# Designing a minibinder against a phage integrase SAM-like domain

The target is a phage integrase N-terminal SAM-like domain-containing protein from Actinomycetes, possibly just one domain of it.

Target sequence: MFDAMLRGWRAQQESRGLKDETIDPRERLIRRFLDFANGYPWQWTLAHMDEWSASLTREKRLAPSTIRSYQGTVRLFTEFLIDARYGWGPACEEAFGAYPVAIAHEWNTLPHLQDYEGDPEARPFTREELQRCRRRINSPCSA

Starting binder: MSEEEREKRFYRVLAKIAVSILEDKDADPEARRYAKGVLEAIESEPSFEDDEEVQELLERAKKQ

This is the structural model for those sequences.
Amino acid sequence: MFDAMLRGWRAQQESRGLKDETIDPRERLIRRFLDFANGYPWQWTLAHMDEWSASLTREKRLAPSTIRSYQGTVRLFTEFLIDARYGWGPACEEAFGAYPVAIAHEWNTLPHLQDYEGDPEARPFTREELQRCRRRINSPCSA
Amino acid sequence: MSEEEREKRFYRVLAKIAVSILEDKDADPEARRYAKGVLEAIESEPSFEDDEEVQELLERAKKQ
């Protein structure tokens, strides 16, 4: 079950051009979170996230940028599981009577100093906004 | 229901959704790559070799 979720998430990351050097540490981190929560992704809660975040600060004394990266990894994985395009929610609900939910939010993770890099491309009006306009091709004439 | 049977139900639903993605000509390329990855993972699991429903789903996916 969980191995299939990670394999599916690897496929998504590869389709976006990510390499093993980026994907492998992310998978290791998600396995560590799984062990901490002592439960599957459809059982994860805000409490698990909060307790895990506190443990990173208190017990491991990690730098804030490292903690933010770890929290971001959990956010990306749970966003992948929740995304309706991939079907994990329905599969979990049918088999287990529960589904993955968002557990990492802006209000329970470390903030970035800025939402952008400080370079011109960090402006809110970027490639993502243009891609959003083009991703939704539902017109039969546009095919 | 046993843990093994729950796991099989999970994979059957997941396979069905992945096949639906591959059969949807409007699905974006990222979703299609994901669906192929999911079905490859299921096909590599020995426990599904005698699962008739899963094997039918895998056959449908190959036509895409």
């Amino acid at each position: 079950m969980f191995d299939a979720m990670l394999r599916g998430w690897r496929a998504q990351q590869e389709s976006r051009g990510l390499k093993d050097e980026t994907i492998d540490p992310r998978e290791r981190l998600i396995r560590r979170f799984l062990d901490f929560a002592n439960g599957y992704p459809w059982q994860w809660t805000l409490a698990h996230m909060d307790e895990w975040s506190a443990s990173l600060t208190r017990e491991k004394r990690l730098a804030p940028s490292t903690i933010r990266s770890y929290q971001g990894t959990v956010r990306l994985f749970t966003e992948f599981l929740i995304d309706a395009r991939y079907g994990w929610g329905p599969a979990c609900e049918e088999a287990f009577g529960a589904y993955p939910v968002a557990i990492a939010h802006e209000w329970n993770t470390l903030p970035h100093l800025q939402d952008y890099e400080g370079d011109p491309e960090a402006r809110p009006f970027t490639r993502e906004e243009l891609q959003r306009c083009r991703r939704r091709i539902n017109s039969p004439c546009s095919a | 229901m046993s843990e093994e049977e729950r796991e099989k139900r999970f994979y059957r639903v997941l396979a069905k959704i992945a096949v639906s993605i591959l059969e949807d000509k409007d699905a974006d390329p990222e979703a299609r790559r994901y669906a192929k990855g999911v079905l490859e993972a299921i096909e590599s699991e020995p426990s599904f070799e005698d699962d008739e429903e899963v094997q039918e789903l895998l056959e449908r996916a190959k036509k895409q």

All structures and binding effects described here are computed, and none has been measured.

## Along the binder's first helix

What does I17L do to the starting design? The variant is predicted to bind worse. The binder's I17, in helix 1, rests against the target's loop residue G87, and with leucine the calculation finds no reliable arrangement of the complex. The two side chains differ only in branching, so shape may matter in this starting fit.

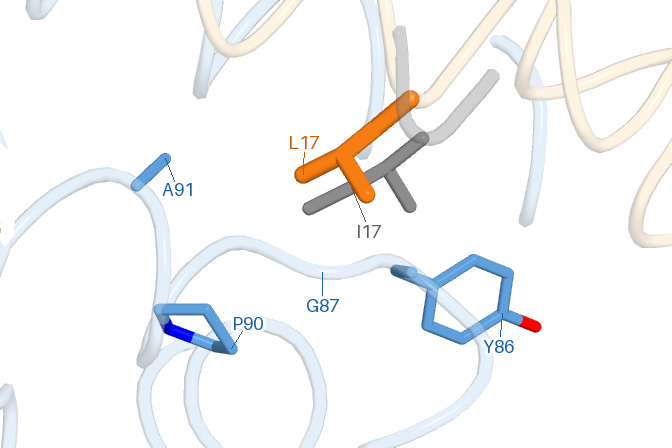
I17L near the target's Y86, G87, P90 and A91, with the old side chain gray, the new one orange and target residues blue. Here and below, any dashes link polar atoms that lie close in one sampled model; some don't hold up in repeat predictions, and the text doesn't count them.

How about E3K, near the start of the same helix? It ranks lower than the start. E3 has no lasting contact with the target, yet reversing its charge leaves the binder's placement uncertain. The contacts don't explain this.

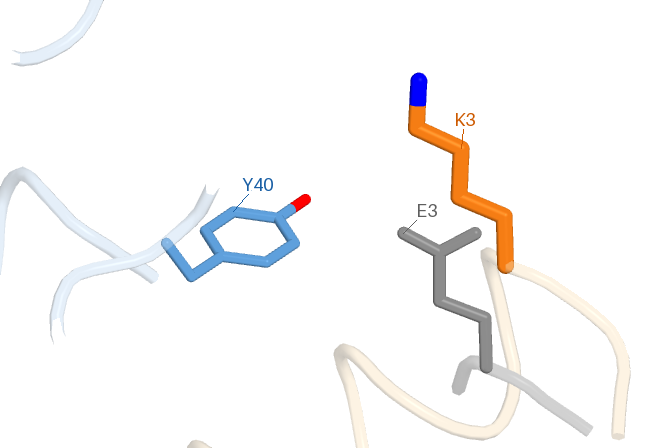
E3K beside the target's Y40.

What happens when V13A shortens a side chain in mid-helix? The calculation disfavors it. V13 lies against the target's A91 and E94, while the alanine variant has no dependable docking. Losing two methyl groups probably leaves that surface poorly covered.

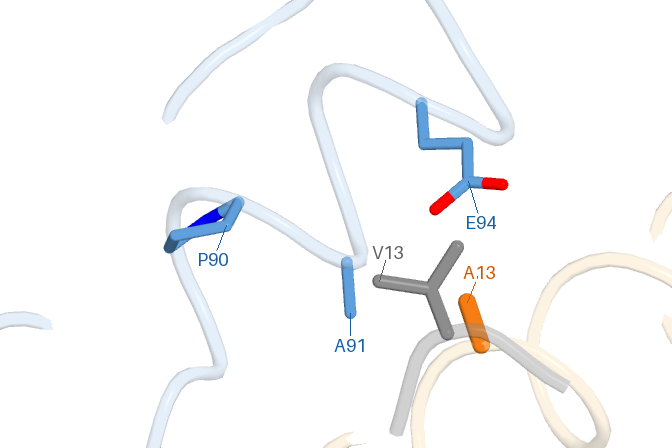
V13A with the target's P90, A91 and E94.

## Helix 2, opposite the target's R7 and G8

How does the charge reversal E40K fare? It is inferior to the start by the score. E40 only grazes the target's R7, and the lysine variant cannot be placed with any certainty. A positive charge near that arginine may be unwelcome, though so faint a contact is thin evidence.

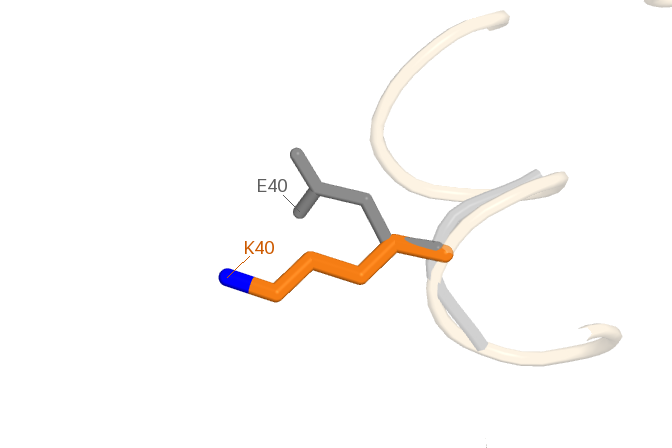
E40K, with no target residue near enough to draw.

And V38T, which swaps a methyl for a hydroxyl? This design is predicted to bind worse. V38 just brushes the target's G8, and threonine yields no well-defined complex. Since the two residues are similar in shape, the added polarity is a plausible cause. The starting design remains the running best.

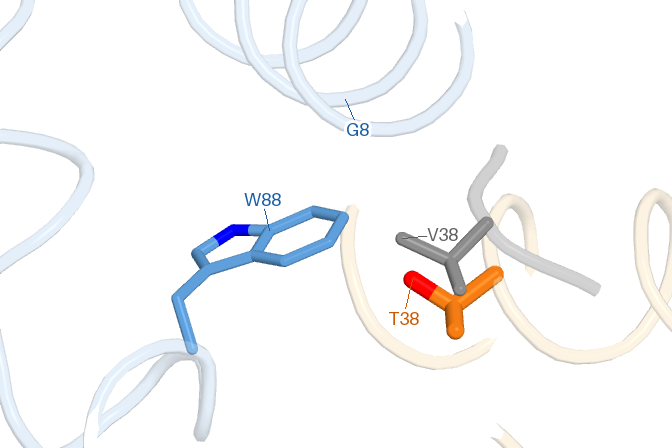
V38T near the target's G8 and W88.

## Helix 1, between the target's R85 and E94

What does a large aromatic ring do in I21W? The design is predicted to bind far better. I21 hardly reaches the target's R85, whereas W21 lies against it and forms a hydrogen bond to its backbone. Tryptophan probably suits this spot because it offers both a broad face and an NH donor, which isoleucine lacks.

Elsewhere, the binder's R6 gains a hydrogen bond to the backbone of target A95, V13 meets target P90, and L14 meets target G87. The binder's E30 stops nestling against target R16. I21W is carried forward as the running best.

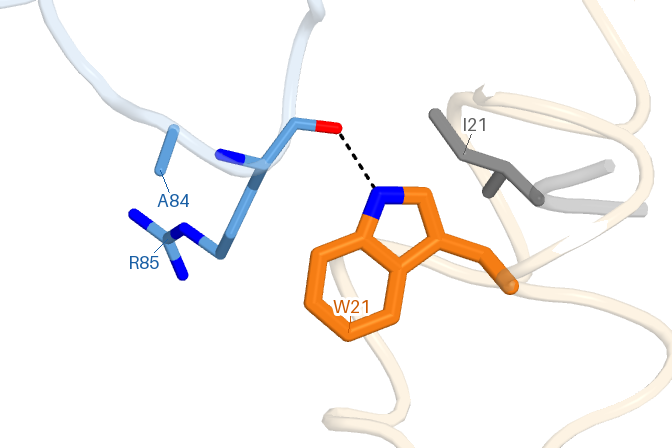
I21W with the target's A84 and R85.

What follows from R9E on this new background? It ranks far lower. The binder's R9 leans on the target's E94 and forms a salt bridge with it, and the glutamate variant has no reliable placement. Two negative charges facing each other probably repel.

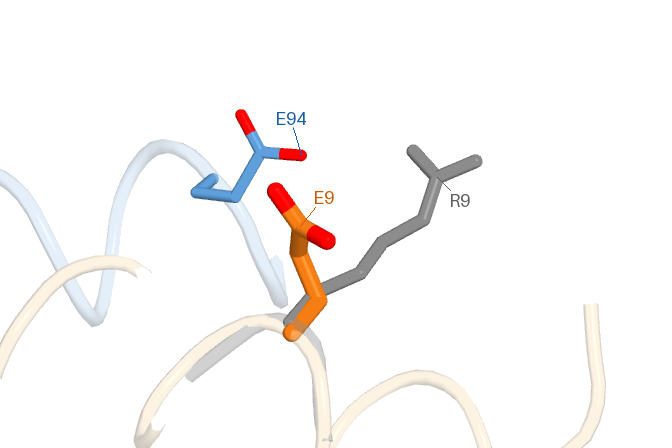
R9E, overlaid on the earlier pose, with the target's E94.

Where does F10R leave the design? The calculation strongly disfavors it. The binder's F10 sits in a hydrophobic pocket made by the target's M1, M5, W88, A91, C92, A95 and F96. With arginine, no convincing complex emerges, probably because burying a charge among those side chains is costly.

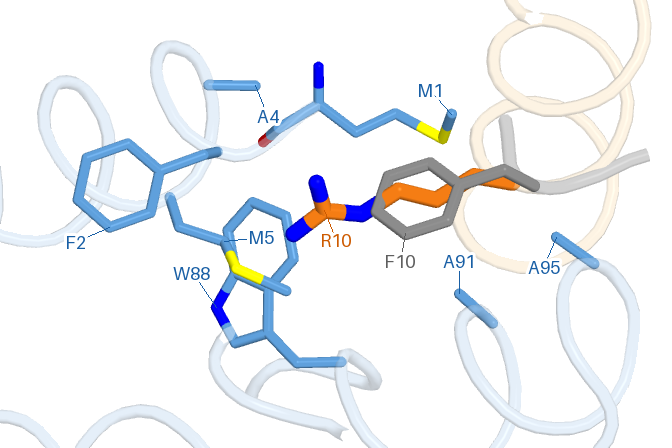
F10R, overlaid on the earlier pose, with target residues including M1, M5, W88, A91 and A95.

Back at position 9, what comes of R9Y? It is far inferior by the score. Arginine's pairing with the target's E94 gives way to an uncertain docking. A bulky, rigid ring may fit this spot poorly, but the contacts don't establish a cause.

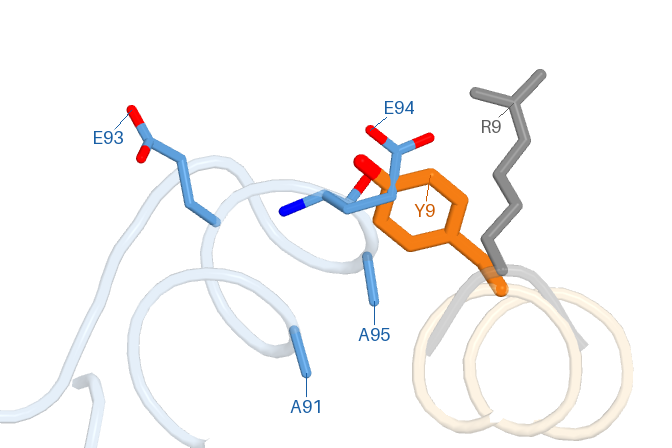
R9Y, overlaid on the earlier pose, with the target's A91, E93, E94 and A95.

How much does L14I, a swap of isomers, matter? The calculation strongly favors it. Both leucine and isoleucine touch the target's G87, W88 and A91, but the binder as a whole shifts. Its Y11 now lies against target M1, and its E30 against target S15 and R16. Its D28 and E30 lose their salt bridges to target R85, and R9 keeps only its charge pairing with target E94.

Because position 14 has the same partners as before, the gain may come from isoleucine's shape seating the helix more snugly. The design with both I21W and L14I becomes the running best.

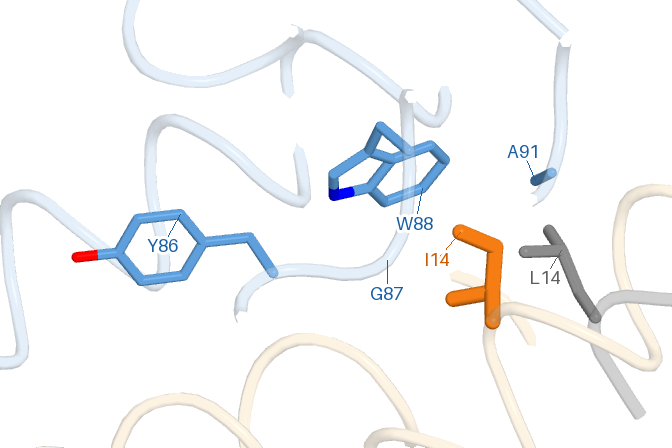
L14I with the target's Y86, G87, W88 and A91.

## Helices 2 and 3

What does an extra carbon do in V38I? The variant is predicted to bind much worse than the running best. V38 now touches the target's W88, and with isoleucine the binder has no settled position. Together with the threonine result, this suggests a tight, nonpolar space that valine already fills.

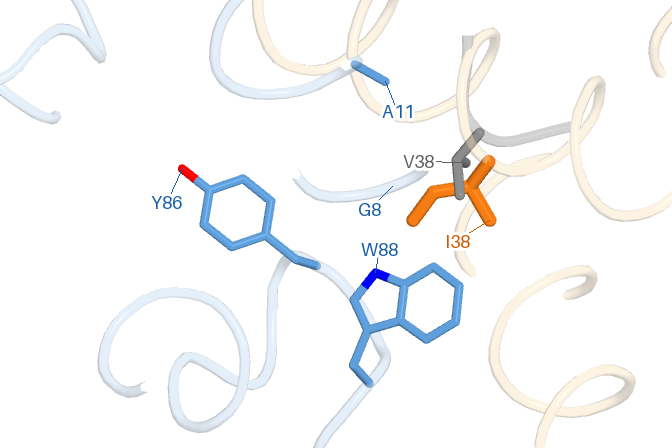
V38I, overlaid on the earlier pose, with the target's G8, A11, Y86 and W88.

What about K63A, near the end of helix 3? It ranks about level. Neither lysine nor alanine makes steady contact with the target, consistent with a position outside the interface. The change is not kept.

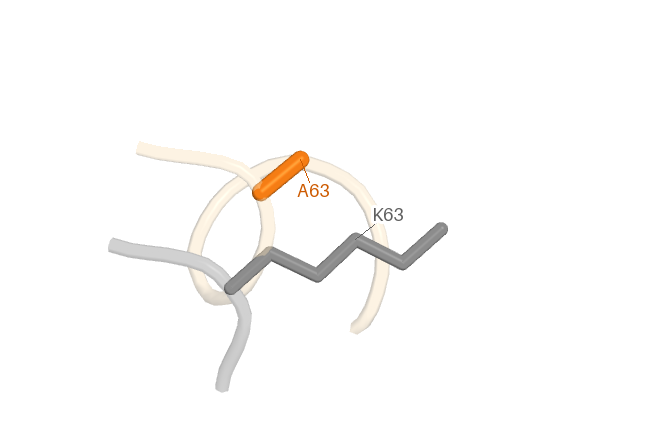
K63A, with no target residue near enough to draw.

How does Y34Q play out in helix 2? It ranks much lower. The binder's Y34 fits against the target's A11, Q12, F80 and Y86, with hydrogen bonds to W88 and the backbone of Y86. The glutamine variant gives no trustworthy complex. Glutamine can form hydrogen bonds too, but it probably cannot match the ring's surface and reach.

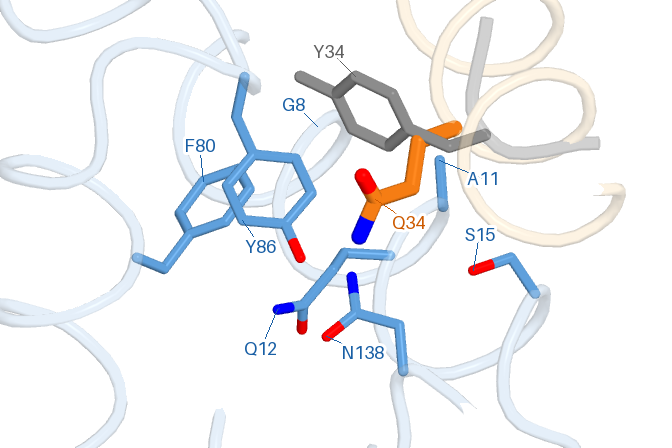
Y34Q, overlaid on the earlier pose, with target residues including A11, Q12, F80 and Y86.

## The hydrophobic face of helix 1

What does I17L do now that W21 and I14 are present? The calculation shows no real preference. I17 touches the target's G87 and P90, while L17 touches R85 and Y86 instead. The same change ranked lower in the first round, so its effect depends on the background, and perhaps the newer residues help hold the helix in place. Isoleucine stays.

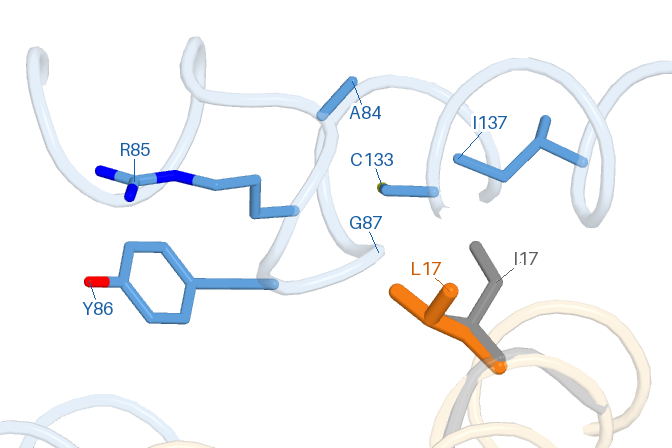
I17L, with the old binder overlaid on the new pose, near target residues including R85, Y86 and G87.

What happens when F10I puts an aliphatic side chain in the pocket? The result is far inferior by the score. I10 still touches the target's M1, W88, A91 and A95 and picks up F96, but it misses M5 and C92. The binder's Y11 also lets go of target M1, and V13 of target P90. Hydrophobicity alone seems insufficient, as the pocket appears to need the ring's length and breadth.

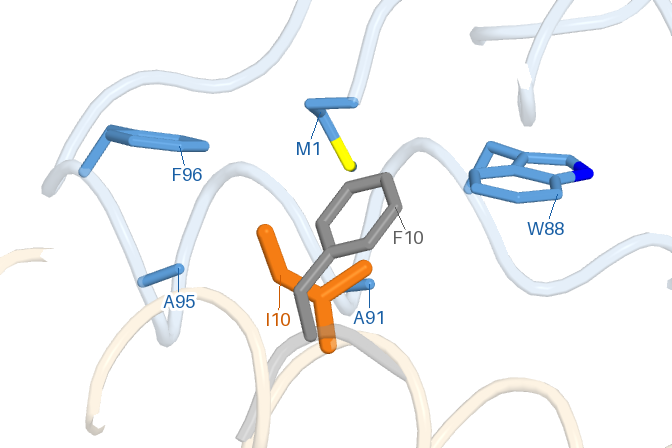
F10I, with the old binder overlaid on the new pose, among the target's M1, W88, A91, A95 and F96.

How does the one-carbon trim I14V turn out? It is predicted to bind far worse. I14 covers the target's G87, W88 and A91, and the valine variant cannot be docked reliably. Valine has isoleucine's branching and leucine has its size, so the site seems to want both together.

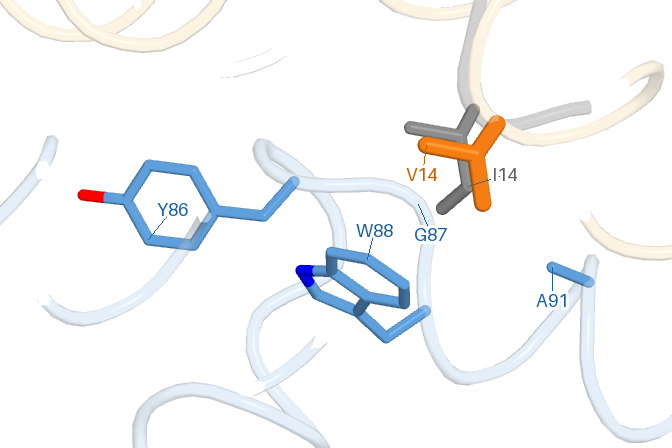
I14V with the target's Y86, G87, W88 and A91.

And Y11D, beside the binder's F10? The calculation disfavors it by a wide margin. Y11 lies over the target's M1 and A4, while aspartate leaves the complex ill-defined. A short, charged side chain is probably a poor cover for that nonpolar patch.

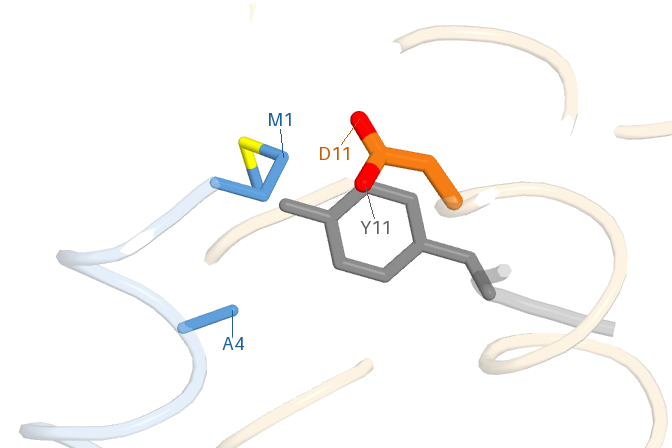
Y11D with the target's M1 and A4.

## Charged residues at the rim

What does R9L do opposite the target's E94? Predicted binding is essentially unchanged. The salt bridge disappears, but L9 rests against the target's E94 and A95, and the binder's F10 gains contact with target F96. Nonpolar contact may compensate, so the positive charge looks dispensable on this background. R9 is retained.

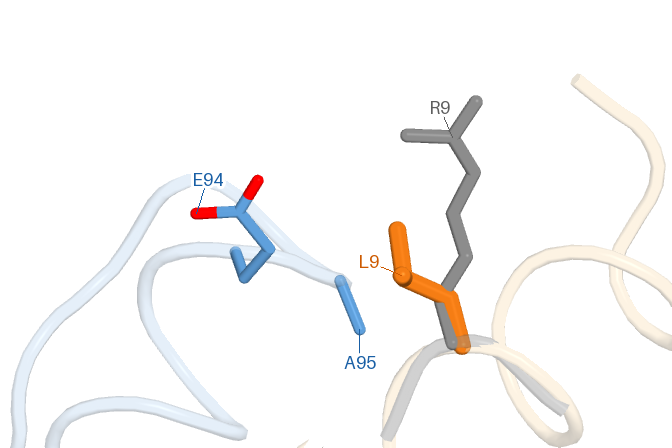
R9L with the target's E94 and A95.

What about E30A in helix 2? It ranks about the same as the running best. E30 lies along the target's S15 and R16, whereas alanine only skims S15. With its earlier salt bridges already gone, the glutamate seems to contribute little. The change is not carried forward.

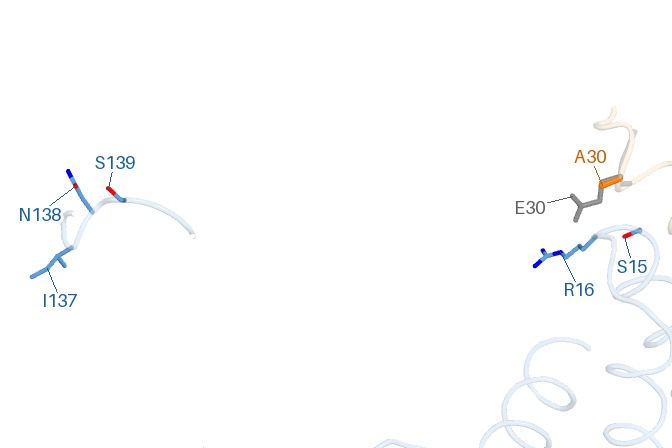
E30A with target residues including S15 and R16.

## What this target wants from a binder

The best design overall carries I21W and L14I, and it is predicted to bind far better than the start, with a well-defined interface.

Final binder: MSEEEREKRFYRVIAKIAVSWLEDKDADPEARRYAKGVLEAIESEPSFEDDEEVQELLERAKKQ

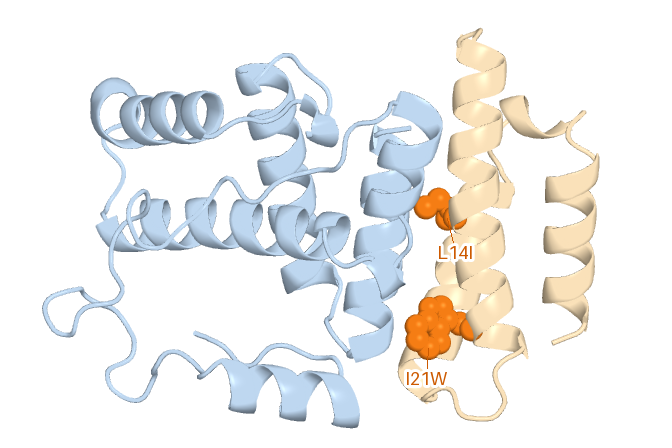
The whole final complex, with the target pale blue, the binder pale orange and the changed side chains as orange spheres.

The predictions favor a closely fitted hydrophobic face on the binder's helix 1. Phenylalanine at 10 fills the pocket around target M1, M5 and W88, and tyrosine at 11 covers target M1 and A4. Valine at 13 and isoleucine at 14 flank target A91, while tryptophan at 21 adds both surface contact and a backbone hydrogen bond at target R85. On helix 2, they favor tyrosine at 34, for its ring and hydrogen bonds, and a compact valine at 38 beside target W88.

There is more freedom at the edges. With W21 and I14 in place, the calculation tolerates leucine at binder position 9 or 17, and alanine at 30 or 63, each tested singly.

The predictions argue against charge at binder positions 10 and 11, smaller side chains at 10, 13, 14 and 34, and anything larger or more polar at 38. Glutamate and tyrosine are disfavored at 9, as was lysine at 3 or 40 in the starting design. Near target W88, even one carbon added, removed or moved can greatly alter predicted binding.